A nanobody against uroporphyrin-III methyltransferase

The target is uroporphyrin-III methyltransferase: MIIHCKRAYEAASAGDGQRFLVDRLWPRGVSREQLQAQWLKDVAPSTELRQWFDHRAERWDAFRQRYQQELAAHPQLLAPLRDALDAGPVTLVYGARDTEHNQAVALREYLLSHPRRTP

The starting nanobody, numbered sequentially along its chain, is: QWQLVESGGGLVQAGGSLRLSCTASGFTASDHPFGWYRQTAGNEREWVAFINKSGRTNYADSVKGRFTISRDNAKNTVYLQMNSLKPEDTAVYYCATDALSERNPYYGKVYWGQGTPVTVSS

Co-folded model of the target and the binder:
Amino acid sequence: MIIHCKRAYEAASAGDGQRFLVDRLWPRGVSREQLQAQWLKDVAPSTELRQWFDHRAERWDAFRQRYQQELAAHPQLLAPLRDALDAGPVTLVYGARDTEHNQAVALREYLLSHPRRTP
Amino acid sequence: QWQLVESGGGLVQAGGSLRLSCTASGFTASDHPFGWYRQTAGNEREWVAFINKSGRTNYADSVKGRFTISRDNAKNTVYLQMNSLKPEDTAVYYCATDALSERNPYYGKVYWGQGTPVTVSS
């Protein structure tokens, strides 16, 4: 799987492949035309988890594990991402300023470590 | 330890053909999807072609029908066959794969080769 992470405030490019917004809230000040992404609101961390994390880097390890538990509980929500990854590169778009400790990074880690299994 | 080495680039006249190679070392290429990208000066890299682990392929509209991505597992190598080349195909071509690390797979990086330049003259 070829998965990129890119801030919503960076310009979309031809190298991004299919673009998916993985935030529960729309990025402030970014138009639909600028974002050029499918909004996967329900894949984003729950409101409770996002508020608990509150951008606190010391909570990053716990956030990763809790978010991955949320993803594992609702695997059907990942179907658009898994279908896109079978067809080409994907870019996970996020609004956070921290490029290393955000939900897109955690989602990428989950997808890479939990590939779609065929029976 | 992982290494991707592109080769096969060069100068070719419009309408001609080139075959690019991307040889992987340090890992088994068939365990990973691969993409070919290209870049012109002052621009971000553009996705060109993709092959997944099962051999399914896909292409950017600008090259569809002219370019073919393939894999030779015995040689641990991914190819890009480029036919009916146009001057607009002039770029540095890169192969890329997912960059899994035992300790740090989360750090949003695609693993890249060094690139091979292709020039298509009119």
């Amino acid at each position: 799987m070829i998965i990129h992470c890119k801030r919503a405030y960076e310009a979309a490019s031809a190298g991004d492949g299919q673009r998916f917004l993985v935030d529960r809230l729309w990025p402030r000040g970014v138009s639909r035309e600028q974002l050029q992404a499918q909004w996967l609101k329900d894949v984003a961390p729950s409101t409770e988890l996002r508020q608990w994390f509150d951008h606190r880097a010391e909570r990053w390890d716990a956030f990763r594990q809790r978010y991955q538990q949320e993803l594992a509980a609702h695997p059907q929500l990942l179907a658009p991402l898994r279908d896109a990854l079978d067809a080409g590169p994907v870019t996970l778009v996020y609004g956070a300023r921290d490029t290393e400790h955000n939900q897109a990074v955690a989602l990428r880690e989950y997808l890479l470590s939990h590939p779609r299994r065929t029976p | 330890q992982w290494q991707l080495v592109e080769s096969g680039g060069g100068l070719v006249q419009a309408g001609g053909s080139l075959r690019l190679s991307c040889t992987a070392s340090g890992f088994t290429a068939s365990d990973h999807p691969f993409g070919w990208y290209r870049q012109t000066a002052g621009n971000e890299r553009e996705w060109v072609a993709f092959i997944n682990k099962s051999g399914r392929t896909n292409y950017a509209d600008s090259v569809k029908g002219r370019f073919t991505i393939s894999r030779d597992n015995a040689k641990n190598t991914v190819y890009l066959q480029m036919n009916s080349l146009k001057p607009e195909d002039t770029a540095v071509y890169y192969c890329a794969t997912d960059a899994l690390s035992e300790r740090n797979p989360y750090y949003g990086k695609v693993y890249w080769g060094q690139g091979t330049p292709v020039t298509v003259s009119s």

All structures and binding outcomes here are computed predictions, not measurements.

The first candidate is N58F + G108Q. In CDR2, N58 hydrogen-bonds to the backbone of target A87, while G108 in CDR3 grazes target R108. The pair is computed to be unfavorable, and the starting nanobody remains the parent sequence. No reliable binding pose emerges to show which mutation is responsible.

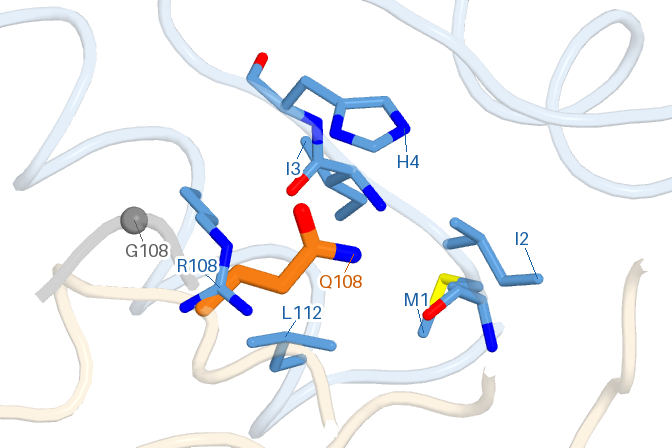
G108Q overlaid on the parent pose, with the old residue gray, the new one orange, and target M1, I2, I3, H4, R108 and L112 blue. The close-ups each come from a single predicted structure, whose polar contacts are dashed; the description keeps to bonds found in a majority of the models.

G108E alone puts an acid in place of the same glycine beside target R108. It is expected to reduce affinity. Although glutamate could in principle pair with arginine, the candidate finds no dependable pose, perhaps because the loop benefits from glycine's flexibility.

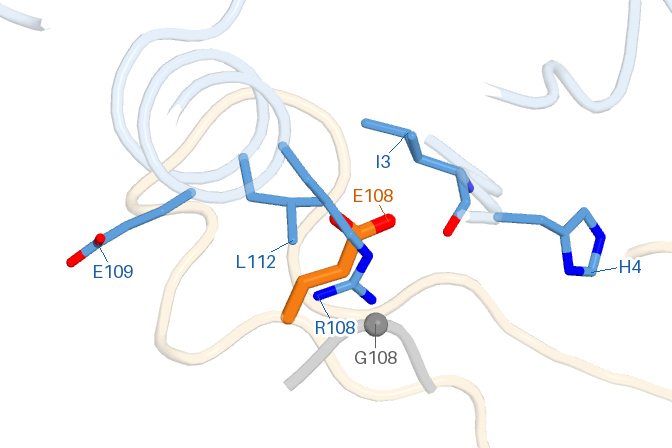
G108E overlaid on the parent pose, near target R108, E109 and L112.

S54R + A99I changes a residue in CDR2 and another in CDR3, neither in steady contact with the target. This candidate is predicted to bind more tightly and becomes the parent sequence. R54 forms a salt bridge with target D86, while I99 still has no consistent partner. A long, positive side chain reaching an acid that serine cannot is the likely explanation, though neither mutation is tested alone.

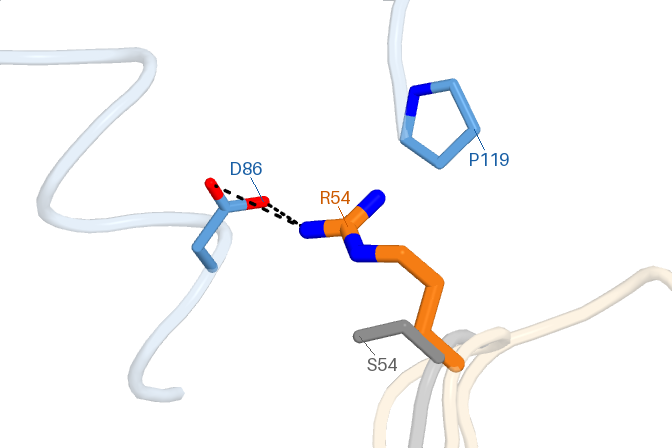
S54R with target D86 and P119.

G108E is now tried on the new parent sequence, where the glycine still lightly touches target R108. The mutation is computed to be strongly unfavorable. Again there is no credible pose, suggesting that a nearby opposite charge is not enough to justify replacing this glycine.

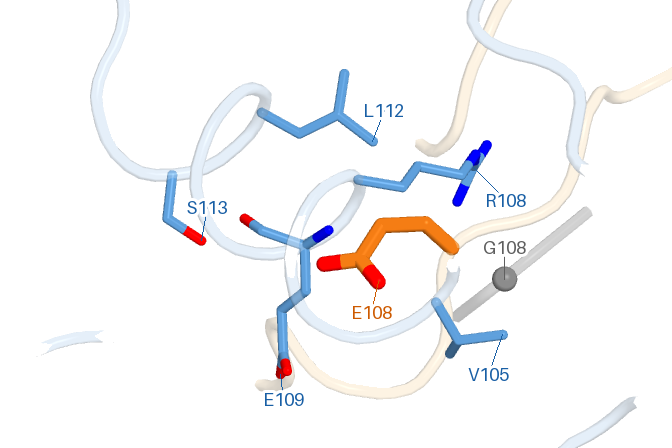
G108E overlaid on the parent pose, near target V105, R108, E109 and L112.

F50M + G108Q alters that glycine together with F50, whose ring in CDR2 rests against target I2, A87, G88 and P89. Much weaker binding is predicted. The complex cannot be modelled with confidence. Flexible methionine may be a poor substitute for a flat ring, but its effect cannot be separated from that of G108Q.

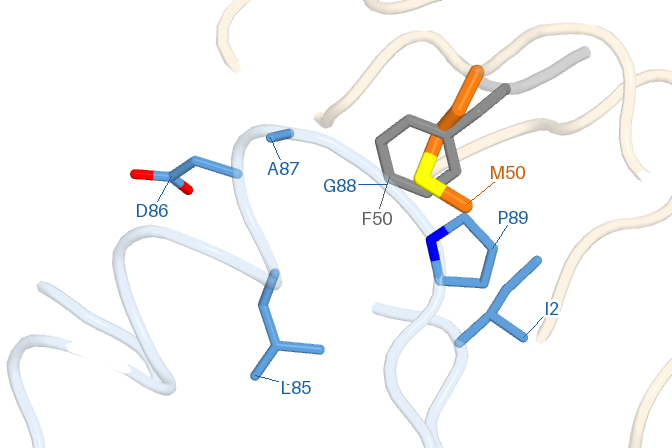
F50M with target I2 and the stretch from L85 to P89.

F34W + A96W enlarges residues in CDR1 and CDR3 that each just reach target I2. The pair is expected to reduce affinity sharply. No trustworthy pose results; possibly the tryptophans crowd the nanobody's own structure instead of adding useful surface.

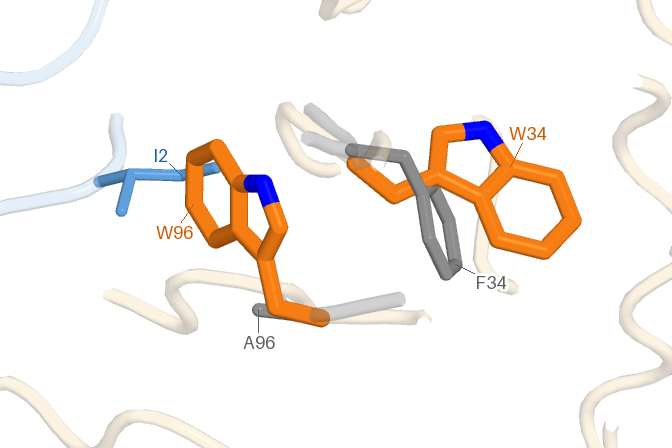
F34W + A96W overlaid on the parent pose, beside target I2.

D98E lengthens a CDR3 aspartate that lies against target M1, I2 and L112, hydrogen-bonds to the backbone of target I3, and forms a salt bridge with target R108. The candidate is predicted to bind far more weakly and has no well-defined pose. Since the charge is unchanged, the site probably depends on exactly where the carboxylate sits.

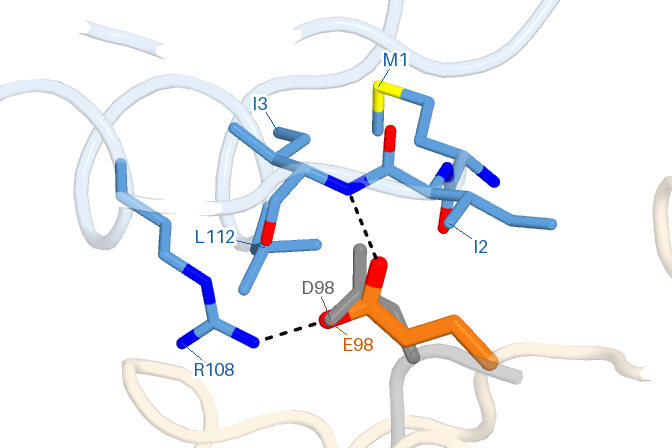
D98E with target M1, I2, I3, R108 and L112.

In R56K + Y106G, the original CDR2 arginine leans on target A87 and the CDR3 tyrosine on target R64. Predicted affinity is essentially unchanged, and the parent sequence is retained. K56 only brushes target D86, as G106 does target E109, so neither original contact appears essential.

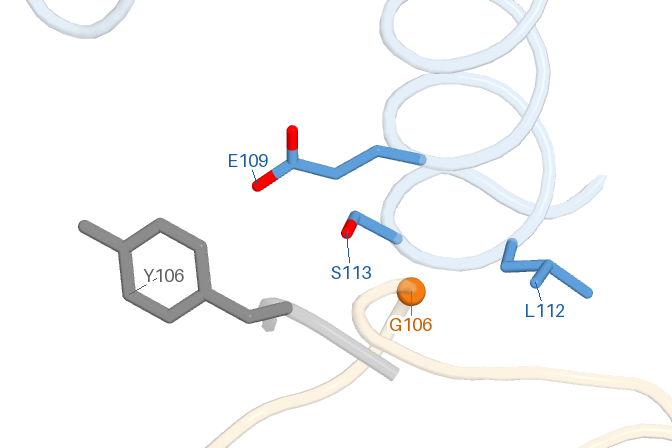
Y106G with the parent overlaid on the new pose, near target E109, L112 and S113.

P33A replaces a CDR1 proline that contacts target M1 and I2. This single mutation is expected to enhance affinity greatly and is carried forward. A33 keeps only the contact with target M1, so the contacts do not explain the gain. Removing proline's ring may let the backbone settle more comfortably against the target's N-terminus.

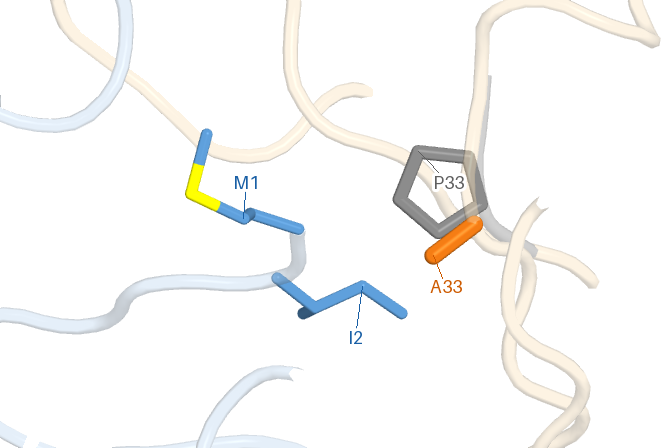
P33A with target M1 and I2.

F34A + G108Q trims the phenylalanine that skims target I2 and replaces the glycine, which now makes a backbone hydrogen bond to target R108. The combination is computed to be unfavorable. Both contacts survive, and L100 and Y106 gain contacts with target E109 and W60, respectively, but D98 loses its packing against target M1. Either mutation could be shifting the loops.

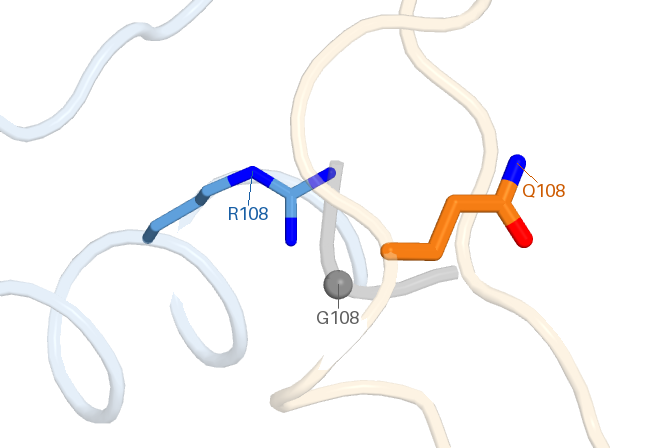
Nanobody mutation G108Q with target R108.

Y106R + V110I changes a tyrosine that now lacks a steady partner and a CDR3 valine that sits on target I2 and H4. The result is computed to be neutral, and neither mutation is kept. I110 preserves the valine's contacts, while R106 forms a salt bridge with target D61 but lies against the like-charged target R64. D98 loses its contact with target M1, and K109 its backbone hydrogen bond to target R108, so gains and losses may cancel.

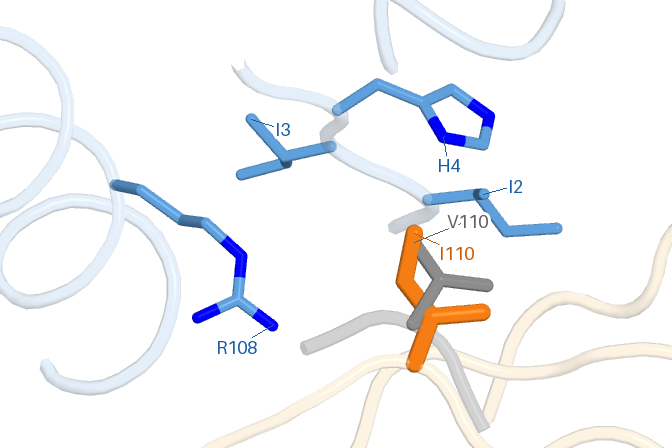
V110I with target I2, I3, H4 and R108.

A33Y + G35W brings large aromatics into CDR1, where A33 contacts target M1 and G35 scarcely reaches target I2. The candidate is predicted to bind more weakly. It adopts a different pose, with both rings against target A72 and W35 hydrogen-bonded to that residue's backbone. The original arrangement probably lacks room for so much bulk.

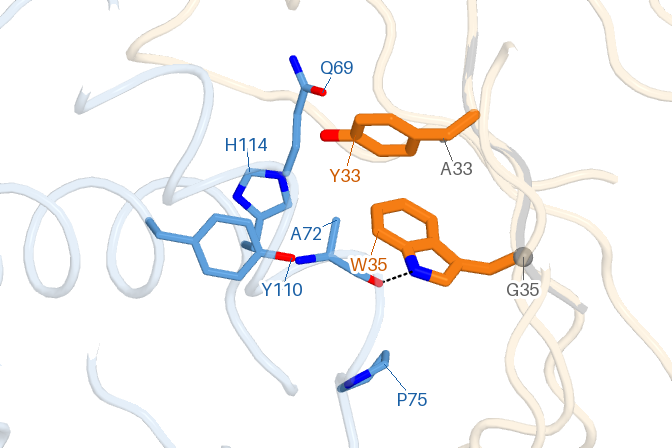
A33Y + G35W with the parent overlaid on the new pose, near target Q69, A72 and P75.

Y106R + Y107F changes adjacent CDR3 tyrosines, the first without a stable contact and the second marginally touching target E109. The pair is computed to be favorable and joins the parent sequence. F107 lies against target E109 and L112 and makes a backbone hydrogen bond to target R108, while E102 gains a hydrogen bond to target S113. Without its hydroxyl, the ring may fit this helix better. R106 has no lasting contact, though it could contribute indirectly.

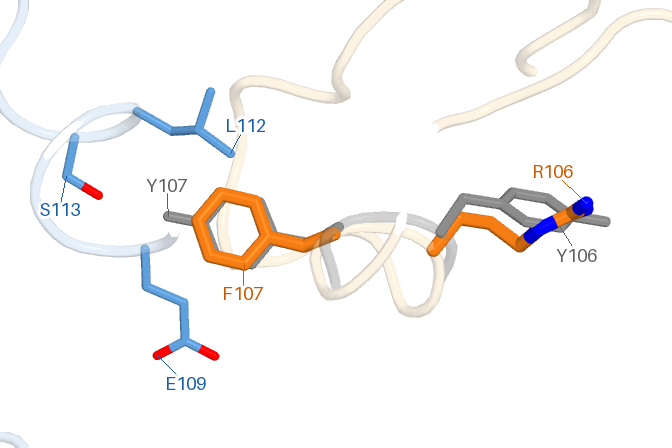
Y106R + Y107F with target E109, L112 and S113.

V110I, now alone, adds a carbon to the valine resting on target I2 and H4. It is expected to reduce affinity. I110 keeps both partners, L100 gains contacts with target L112 and S113, and R106 pairs with target D61. However, D98 loses its contact with target M1 and its hydrogen bond to the backbone of target I2, and E102 loses its bond to target S113. The extra bulk seems to displace interactions worth more than those it creates.

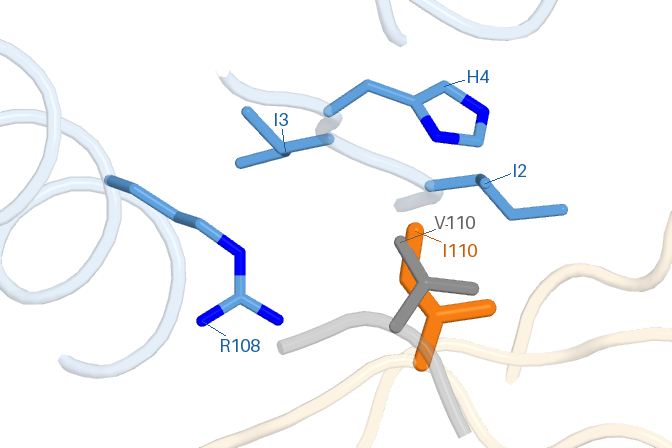
V110I beside target I2, I3, H4 and R108.

F50H substitutes a smaller, polar ring for the phenylalanine covering target I2 and D86 through P89. Binding is predicted to be much weaker. H50 contacts only target G88. Although L100 gains target L112, the hydrogen bonds from W47 and N52 to the backbone of target A14 and D86 disappear. The phenyl ring probably seats its neighbors as well as covering a nonpolar patch.

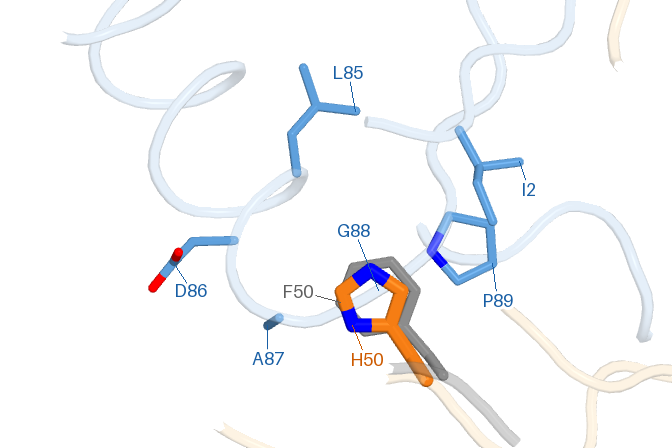
F50H with target I2 and the stretch from L85 to P89.

D98Y replaces the aspartate that hydrogen-bonds to the backbone of target I2 and I3, pairs with target R108, and touches target M1, I2 and L112. The mutation is computed to be highly unfavorable. No convincing pose is found, consistent with a site that suits a short acid and cannot hold a bulky, neutral ring.

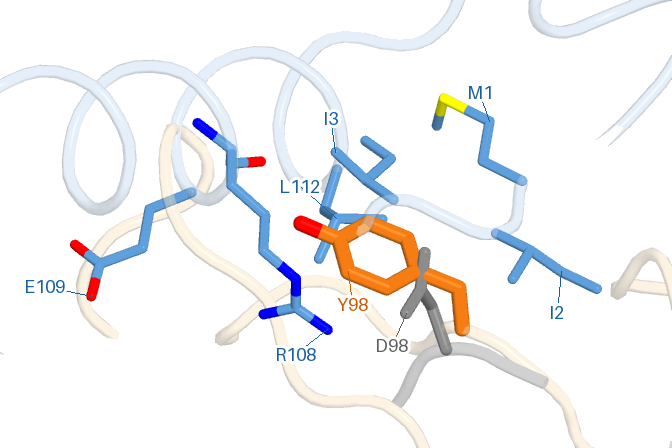
D98Y overlaid on the parent pose, near target M1, I2, I3, R108 and L112.

D98N + E102G neutralizes the same aspartate and removes the CDR3 glutamate that hydrogen-bonds to target S113. The pair is expected to reduce affinity. N98 still touches target I2 and L112 and bonds to the backbone of target I3, but the salt bridge is gone, and G102 has no steady partner. K109 gains a salt bridge with target E100, yet it and F107 lose their backbone bonds to target R108, and V110 leaves target I2. Asparagine's similar shape may preserve the pose while the missing charge loosens it, though E102G may share the cost.

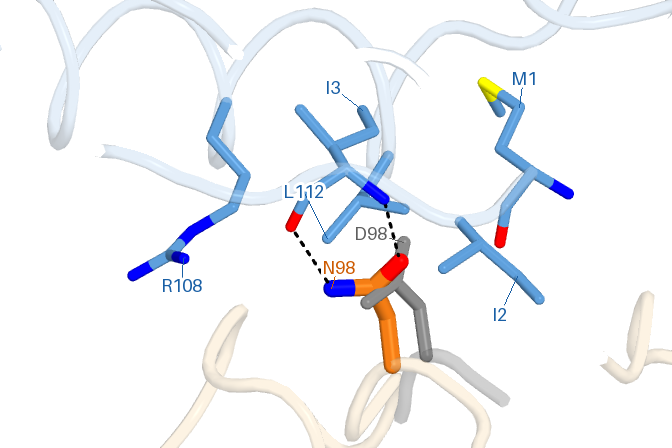
D98N with target M1, I2, I3, R108 and L112.

The best design overall carries P33A + S54R + A99I + Y106R + Y107F and is predicted to bind far more tightly than the starting nanobody, with a confidently modelled interface: QWQLVESGGGLVQAGGSLRLSCTASGFTASDHAFGWYRQTAGNEREWVAFINKRGRTNYADSVKGRFTISRDNAKNTVYLQMNSLKPEDTAVYYCATDILSERNPRFGKVYWGQGTPVTVSS

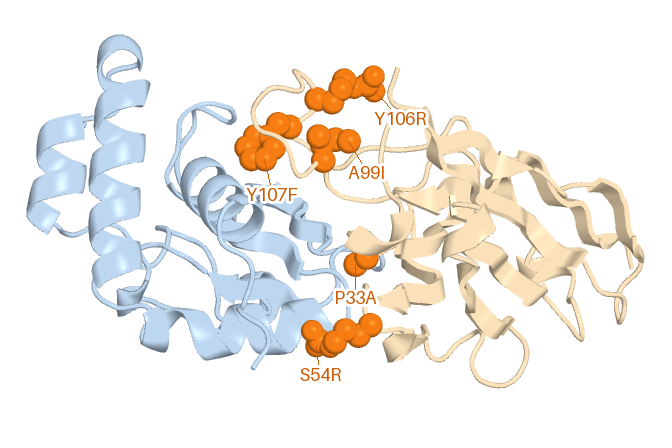
The final complex, with the target pale blue, the nanobody pale orange, and side chains that differ from the start as orange spheres.

The predictions favor a binder that fits closely around the target's N-terminal strand. A short acid at position 98 links that strand's backbone to target R108, and a nonpolar aromatic ring at 50 covers target I2 and D86 through P89. Alanine is preferred to proline at 33, and valine to isoleucine at 110. Framework residues Y37 and E44 through W47 also make contacts, including with target H4, K6 and S13 through G15, but their preferences are untested.

Around this core, the predictions support arginine at 54 facing target D86 and phenylalanine at 107 against target E109 and L112, each introduced as part of a pair. They argue against changing D98 or F50, against paired bulky substitutions at 33 and 35 or at 34 and 96, and against replacing G108, particularly with glutamate. A new peripheral salt bridge is not expected to make up for disturbing the contacts around D98.